# Designing a nanobody against a Streptomycetaceae DUF304 protein

A lone cysteine, set in a strand among small and nonpolar residues, marks this site on a DUF304 domain-containing protein from Streptomycetaceae. Neighboring strands offer backbone and hydroxyl groups for hydrogen bonding, and the loops add charged side chains.

Target sequence: MPEPLYDRTSRLCAWDDLDPPLRAALQAEAETELLGDIAAVLVGCVETRSMPRRRPGVLSRLLGGGPLRASRTAVVLLPRHLLVAVTDVRTGTTSACSGRLGDITVTEVDQRLAVDSGVSVTTRWSDSSEASSLHIGLGDDPAGASFRGRLRHAVQAAKSS

Starting nanobody (VHH): EVQLLESGGGEVQPGGSLRLSCAASGFTFSDNIMSWYRQAPGKQREWVSTIYTDGSTYYAESVKGRFTISRDNAKNTLYLQMSSLRAEDTAVYYCAKEIIRPWGGSQIRIAPDYWGQGTLVTVKP

Predicted complex (target, then binder):
Amino acid sequence: MPEPLYDRTSRLCAWDDLDPPLRAALQAEAETELLGDIAAVLVGCVETRSMPRRRPGVLSRLLGGGPLRASRTAVVLLPRHLLVAVTDVRTGTTSACSGRLGDITVTEVDQRLAVDSGVSVTTRWSDSSEASSLHIGLGDDPAGASFRGRLRHAVQAAKSS
Amino acid sequence: EVQLLESGGGEVQPGGSLRLSCAASGFTFSDNIMSWYRQAPGKQREWVSTIYTDGSTYYAESVKGRFTISRDNAKNTLYLQMSSLRAEDTAVYYCAKEIIRPWGGSQIRIAPDYWGQGTLVTVKP
Repeated sequence: MPEPLYDRTSRLCAWDDLDPPLRAALQAEAETELLGDIAAVLVGCVETRSMPRRRPGVLSRLLGGGPLRASRTAVVLLPRHLLVAVTDVRTGTTSACSGRLGDITVTEVDQRLAVDSGVSVTTRWSDSSEASSLHIGLGDDPAGASFRGRLRHAVQAAKSS
Repeated sequence: EVQLLESGGGEVQPGGSLRLSCAASGFTFSDNIMSWYRQAPGKQREWVSTIYTDGSTYYAESVKGRFTISRDNAKNTLYLQMSSLRAEDTAVYYCAKEIIRPWGGSQIRIAPDYWGQGTLVTVKP
């Protein structure tokens, strides 16, 4: 079994309690994709801190063996959309994307890719012309488990309406 | 040189079945995640199904229970068994080789890096 690359800790949080760079990135994504006011329609929000382990992992070797970096991730659930933002703790570099819940398939984590705790989501992400799978890291903890449950329920509900 | 060649497409009545094949060469087939996508006329290409290296399989909701993805690593061949076909399944079907990429430094994206030329499936109205 490959060893995980990160120790991850999640917390369910209010919109105003998100780390400010993450909140700013999500606001910008919502504006670009015309998703409306996040705060007004928020269904769920989780922030995850990912701390790299101090040994090489399988994924690090697959990606060329470079040093792993600590990050903070926000995953935000709206009635019809999922938004994800990641900030590199050291540099402040931030990435964000979104997808429609009606088009999402939630998939199991492939242990042979050394993908640790989290959830894999396949959809046409806002930053891609083709559908792709994004593994979103979440803590192996009650907050991570709670958010995974909320996500699965929301995807099911979106496909029923 | 990576090559993916789809075959098995054709015309079929509603409720019918077809089996698509994708012959792969130019890479170690058993080490790679493989997928099927499709593109209906006038629409964007959409994901259909993925099979991982451990044999685990995943499907778009629109095909779940009707389509089965499989692979034969000895023959370097990917398959899509389609049953209970409907008019909305009419599309060009593409075989794809997936690649693992970092996203945001700490997340992982799995996305296609090579495509076949496609094979047309037509389900008669």

All structures and binding effects here are model predictions, and experiments might show otherwise. Numbering runs sequentially along each chain rather than by an antibody scheme. Residues belong to the binder unless marked as the target's.

In the starting design, CDR3 lays W103 against target C97 and its neighbors, while the backbones of I108 and I110 pair with target H135 and S133. CDR2 and the framework cover adjoining surface. Each variant is compared with the parent sequence, the best design up to that point.

## 1. Y52->K and I110->S

Together, Y52->K and I110->S are predicted to diminish binding. In CDR2, Y52 rests against target D110, whereas lysine only grazes the like-charged target R112. Serine keeps the backbone bond to target S133 but has less nonpolar bulk, and framework R45 loses its backbone bond to target R124. Either change could be responsible.

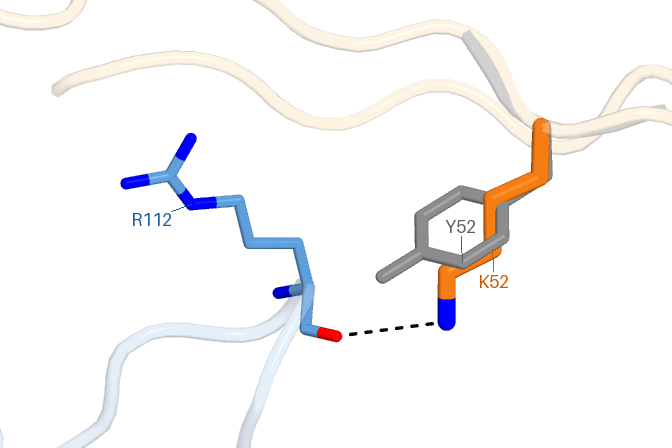
Y52->K near target R112, with the old binder laid onto the new pose, the old side chain gray, the new one orange and the target blue. Only one of the repeated predictions is pictured each time, with dashes for its possible hydrogen bonds; the text follows the consensus of the predictions, so the two can differ.

## 2. Y58->Q

Y58->Q in CDR2 is predicted to boost binding. Tyrosine lies against target T107 and E108 and bonds to the latter's backbone. Glutamine gives up target E108 but both touches and hydrogen-bonds to target T107, so a flexible amide may suit this polar strand better. This variant becomes the parent sequence.

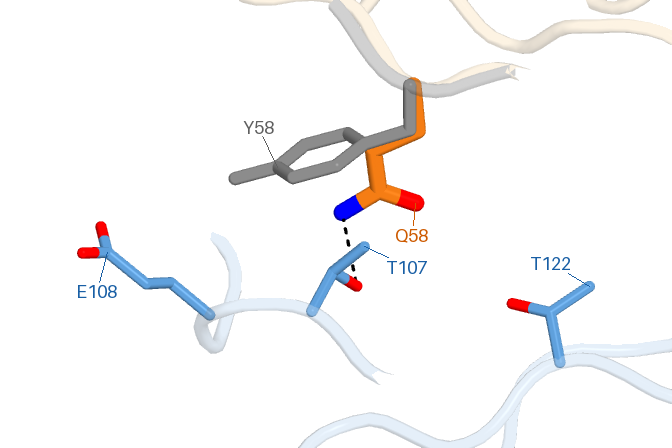
Y58->Q with target T107, E108 and T122.

## 3. I110->L and A111->E

The CDR3 pair I110->L and A111->E is predicted to be neutral. Leucine preserves the backbone bond to target S133, and glutamate, like alanine, only brushes target S132. I108 picks up contact with target L59, without a net gain. Neither change is kept.

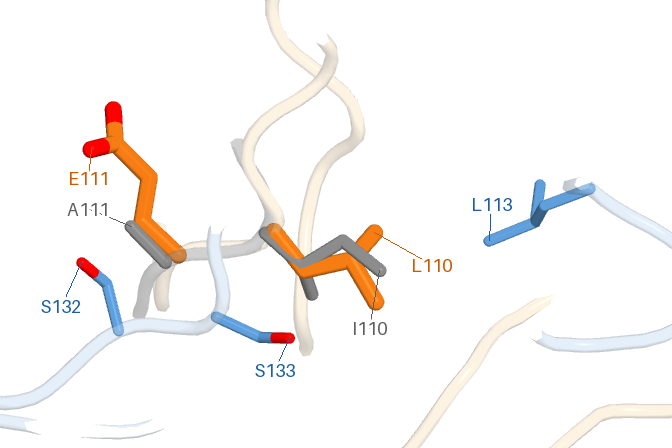
I110->L and A111->E with target L113, S132 and S133.

## 4. F29->V and T53->S

Combining F29->V with T53->S is computed to be unfavorable. Serine drops the hydrogen bond that T53 in CDR2 makes to target R112, and Y37, R45 and Q58 also lose hydrogen bonds. Position 29 in CDR1 has no lasting target contact with either residue, though shrinking it might disturb the nanobody's own packing.

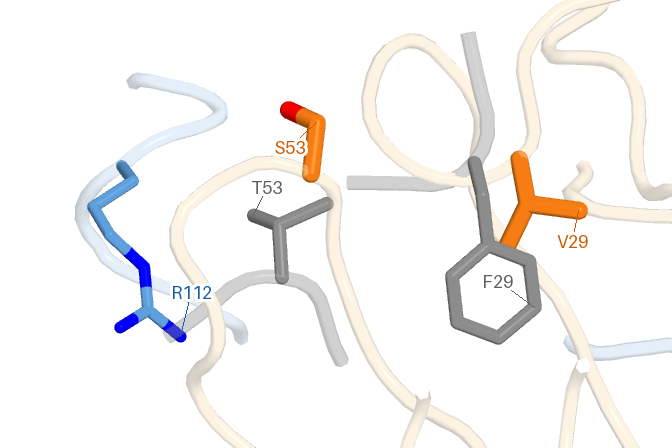
T53->S and F29->V with target R112.

## 5. R101->K and P102->L

R101->K with P102->L, both in CDR3, is predicted to be beneficial. Position 101 still only skims target L63, while leucine takes over proline's contact with that helix residue and I108 gains contact with target L59. Better nonpolar packing may outweigh the hydrogen bonds lost by Q58, G105 and S106, although neither change is isolated. Both enter the parent sequence.

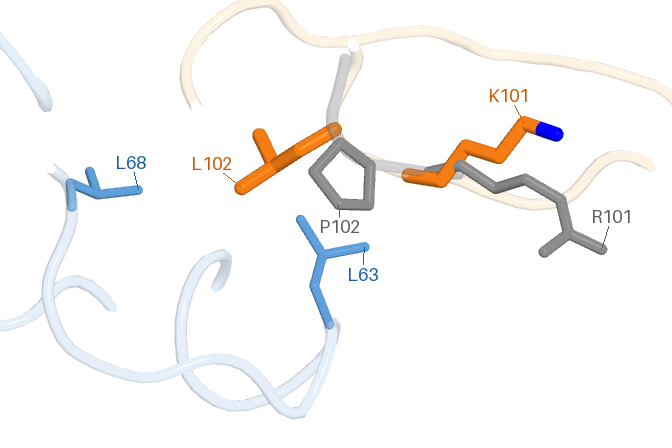
P102->L and R101->K with target L63 and L68.

## 6. Q107->P and A111->T

A variant carrying Q107->P and A111->T is predicted to be strongly deleterious. Q107 in CDR3 hydrogen-bonds to target T73 and the backbone of target G137; proline merely leans on target V86. Position 111 stays marginal, and P112 leaves target E130. The lost bonds and a stiffened backbone are plausible causes, though threonine may contribute.

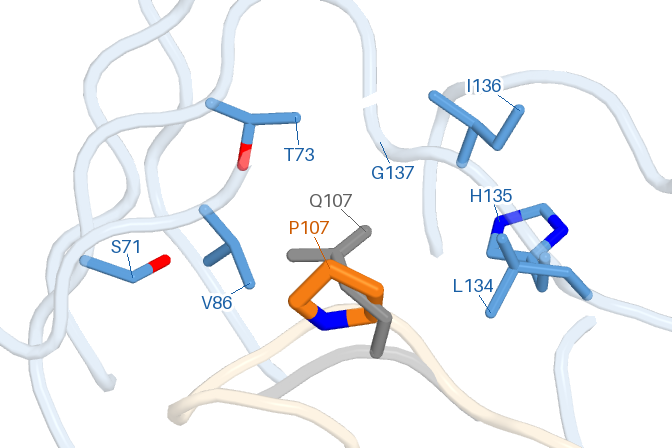
Q107->P with target T73, V86, G137 and nearby residues.

## 7. S106->G

S106->G is predicted to diminish binding. This CDR3 serine sits against target Y6 and hydrogen-bonds to target S71. Glycine loses both interactions and may loosen the loop. New backbone bonds, from G106 to target R8 and from G105 to target Y6, apparently do not compensate.

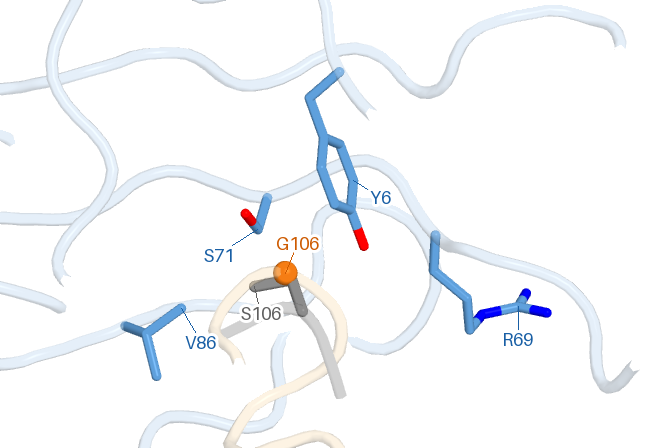
S106->G with target Y6, R69, S71 and V86.

## 8. I108->F and R109->P

The double change I108->F and R109->P is computed to be highly unfavorable. In the parent sequence, I108 touches target L59 and pairs with the backbone of target H135, while R109 forms a salt bridge to target D127. The variant cannot be placed reliably, so its contacts are unknown. Proline removes the charge and could distort the strand pairing.

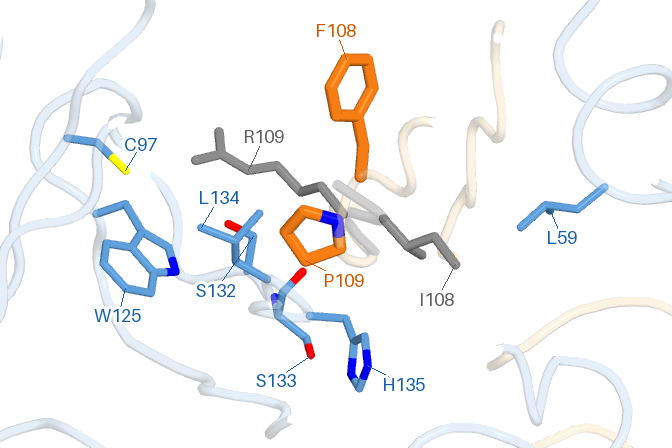
R109->P and I108->F, laid onto the earlier design's pose, with target residues including L59, S132 and H135.

## 9. Y52->H and P112->M

Y52->H plus P112->M is predicted to diminish binding sharply. Position 52 trades target D110 for target R112, and methionine in CDR3 loses proline's contact with target E130. The nanobody shifts, gaining contacts through I33, T50 and Q58 while framework Y37, Q44 and R45 lose theirs with target A131 and R124. That exchange appears costly.

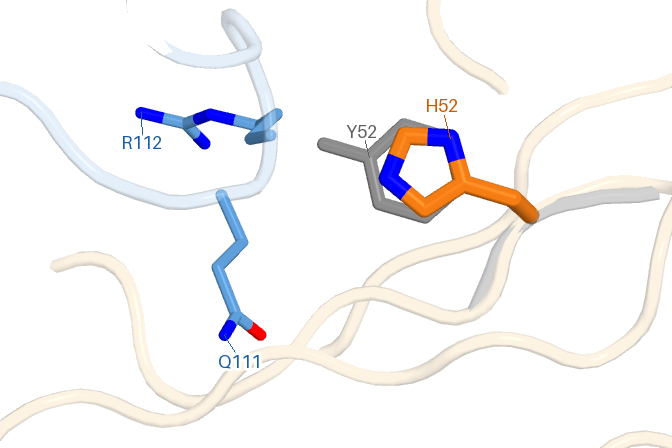
Y52->H with target Q111 and R112, the old binder laid onto the new pose.

## 10. Y52->H and Q107->H

Pairing Y52->H with Q107->H is predicted to be deleterious. H52 meets target L113 in place of target D110. H107 retains the bond to target T73 and adds packing, but lacks the bond to target G137. Y37 also loses its bond to target A131. The cost cannot be assigned to one histidine.

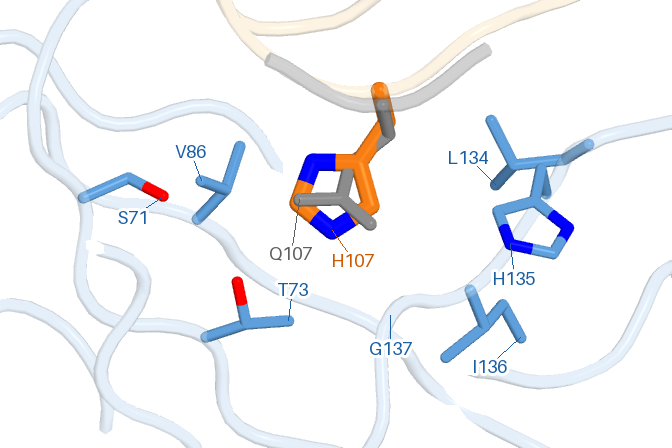
Q107->H with target residues including T73, V86, I136 and G137.

## 11. W103->M

On its own, W103->M is computed to be very unfavorable. Tryptophan spans target V84, V86, S95, A96, C97 and L134 and hydrogen-bonds to target D127. Methionine reaches most of this patch but misses target V84 and D127, and T53 loses its bond to target R112. The patch seems to favor a broad ring with a hydrogen-bond donor.

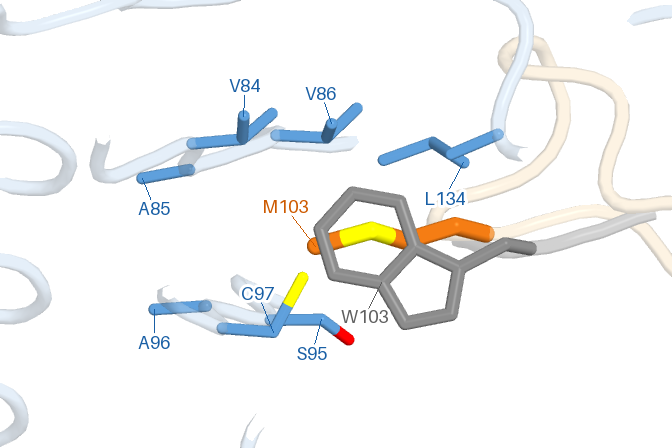
W103->M with target V84, V86, C97, L134 and their neighbors.

## 12. L102->D

The change L102->D is predicted to diminish binding. Aspartate exchanges packing against target L63 for a salt bridge to target R69, and G105 and S106 regain backbone bonds. Because burying a charge means giving up water, these polar gains may be worth less than the nonpolar contact they replace.

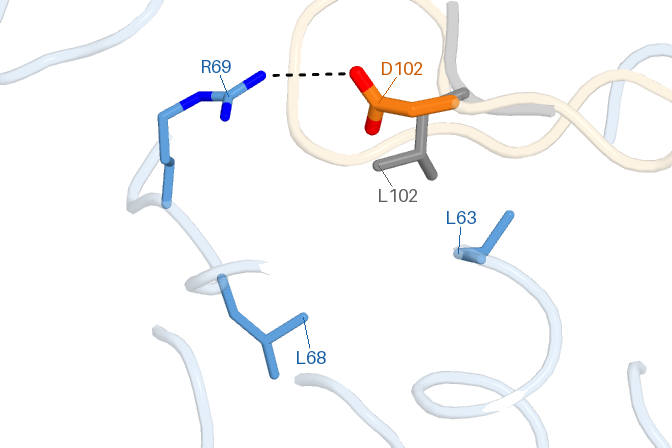
L102->D with target L63, L68 and R69.

## 13. Y52->H and W103->M

With Y52->H and W103->M together, the result is predicted to be strongly deleterious. Histidine finds no stable partner, methionine again misses target V84 and D127, and Y37 and R45 lose polar contacts. W103->M alone already carries a large predicted penalty, so the histidine's share is unclear.

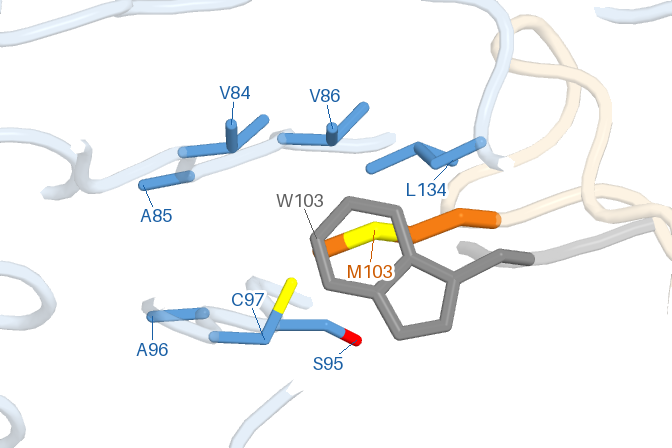
W103->M beside target residues including V84, S95, C97 and L134.

## 14. Q107->W

Q107->W is computed to be unfavorable. The large ring spreads over target T73, V75, V84, V86 and L134 through I136, but glutamine's hydrogen bonds to target T73 and G137 are gone. Well-placed polar groups seem to matter more here than added contact area.

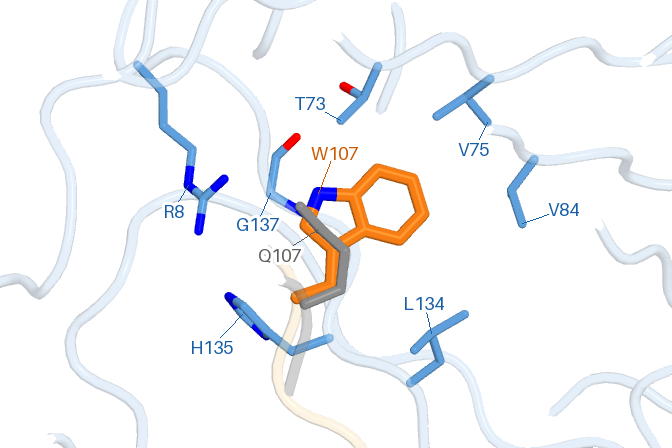
Q107->W with target residues including T73, V75, V84 and G137.

## 15. I110->M

I110->M is predicted to diminish binding greatly. Methionine keeps the backbone bond to target S133 and adds packing there, so the local contacts do not explain the result. Elsewhere R109 rearranges, R45 loses its bond to target R124 and P112 leaves target E130, suggesting an indirect effect on how the binder sits.

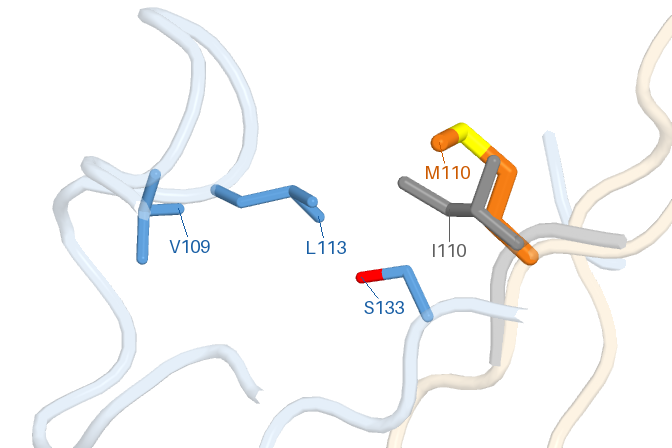
I110->M with target V109, L113 and S133.

## 16. S106->N and R109->Y

Introducing S106->N and R109->Y is predicted to be highly deleterious. Asparagine preserves serine's contacts. Tyrosine hydrogen-bonds to target S128 and S132 but cannot replace the salt bridge to target D127, and R45 and P112 also lose contacts. The missing charge is a likely cause, though it is not tested alone.

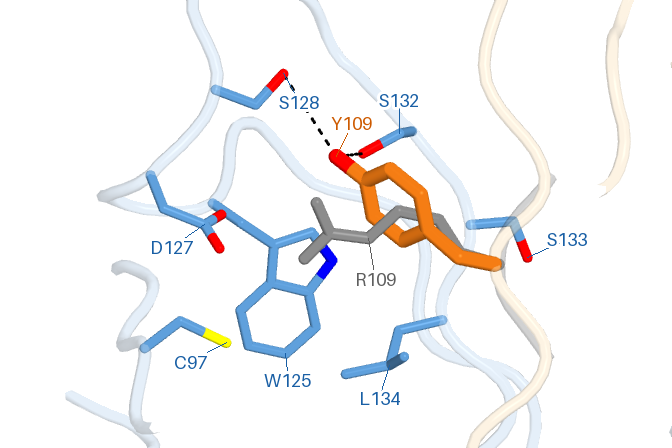
R109->Y with target residues including D127, S128, S132 and L134.

## 17. L102->I

L102->I is computed to be unfavorable. Both isomers lie against target L63, G105 and S106 regain backbone bonds, and R109 swaps packing for a hydrogen bond at target S132. These contacts offer no clear explanation; branching next to the backbone may suit the loop less well.

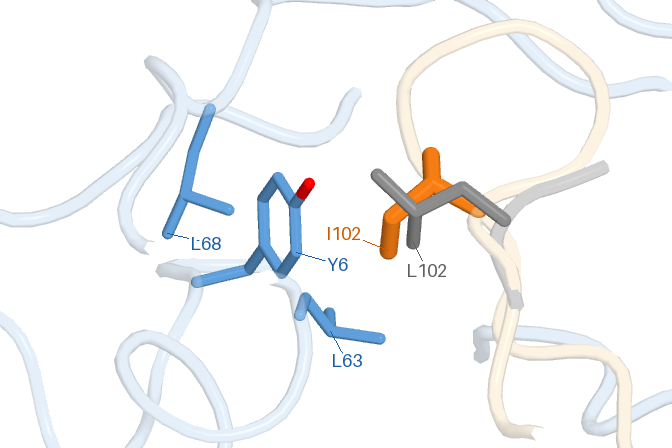
L102->I with target Y6, L63 and L68.

## 18. E98->M and A111->Q

E98->M with A111->Q is predicted to boost binding. Before and after, CDR3 position 98 has no persistent target contact and position 111 only grazes target S132. Q58 recovers its hydrogen bond to target T107. Any benefit is presumably indirect and cannot be credited to either change alone. Both are kept.

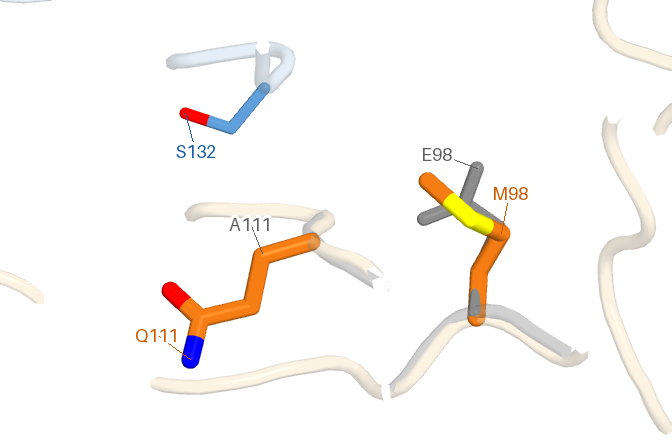
A111->Q and E98->M with target S132.

## The resulting design

The best design carries Y58->Q, E98->M, R101->K, P102->L and A111->Q, which together are predicted to boost binding greatly over the start. Its interface is modelled with confidence.

Final sequence: EVQLLESGGGEVQPGGSLRLSCAASGFTFSDNIMSWYRQAPGKQREWVSTIYTDGSTQYAESVKGRFTISRDNAKNTLYLQMSSLRAEDTAVYYCAKMIIKLWGGSQIRIQPDYWGQGTLVTVKP

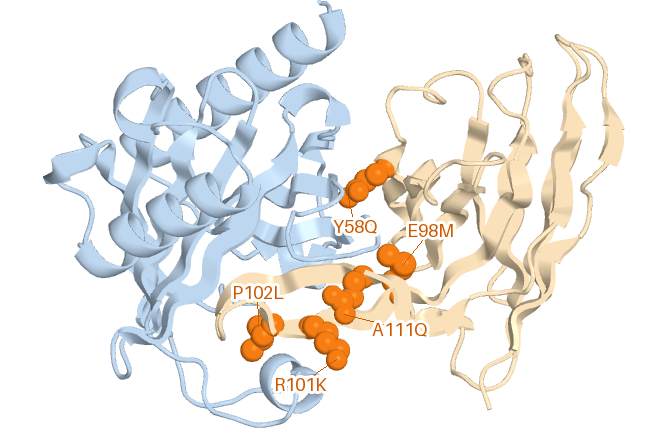
The final complex, with the target pale blue, the binder pale orange and side chains that differ from the start as orange spheres.

## What this target wants from a binder

The predictions favor an interface carried by CDR3. Tryptophan at 103 covers the patch around target C97, glutamine at 107 bonds to target T73 and G137, and arginine at 109 pairs with target D127. The backbones of 108 and 110 lie along the target strand, with isoleucine, or apparently leucine, acceptable at 110. Leucine is preferred at 102 against target L63, serine over glycine at 106, and glutamine at CDR2 position 58 beside target T107.

Framework Y37, Q44, R45, W47 and W115 complete the interface, and lost bonds from Y37 or R45 often accompany weaker predicted binding. The predictions disfavor methionine at 103 or 110, aspartate or isoleucine at 102, and tryptophan at 107. Proline at 107 or 109, other replacements of R109 and replacements of Y52 also fare poorly, though only in combined changes. Extra contacts are generally not predicted to pay when they displace the existing packing and polar bonds.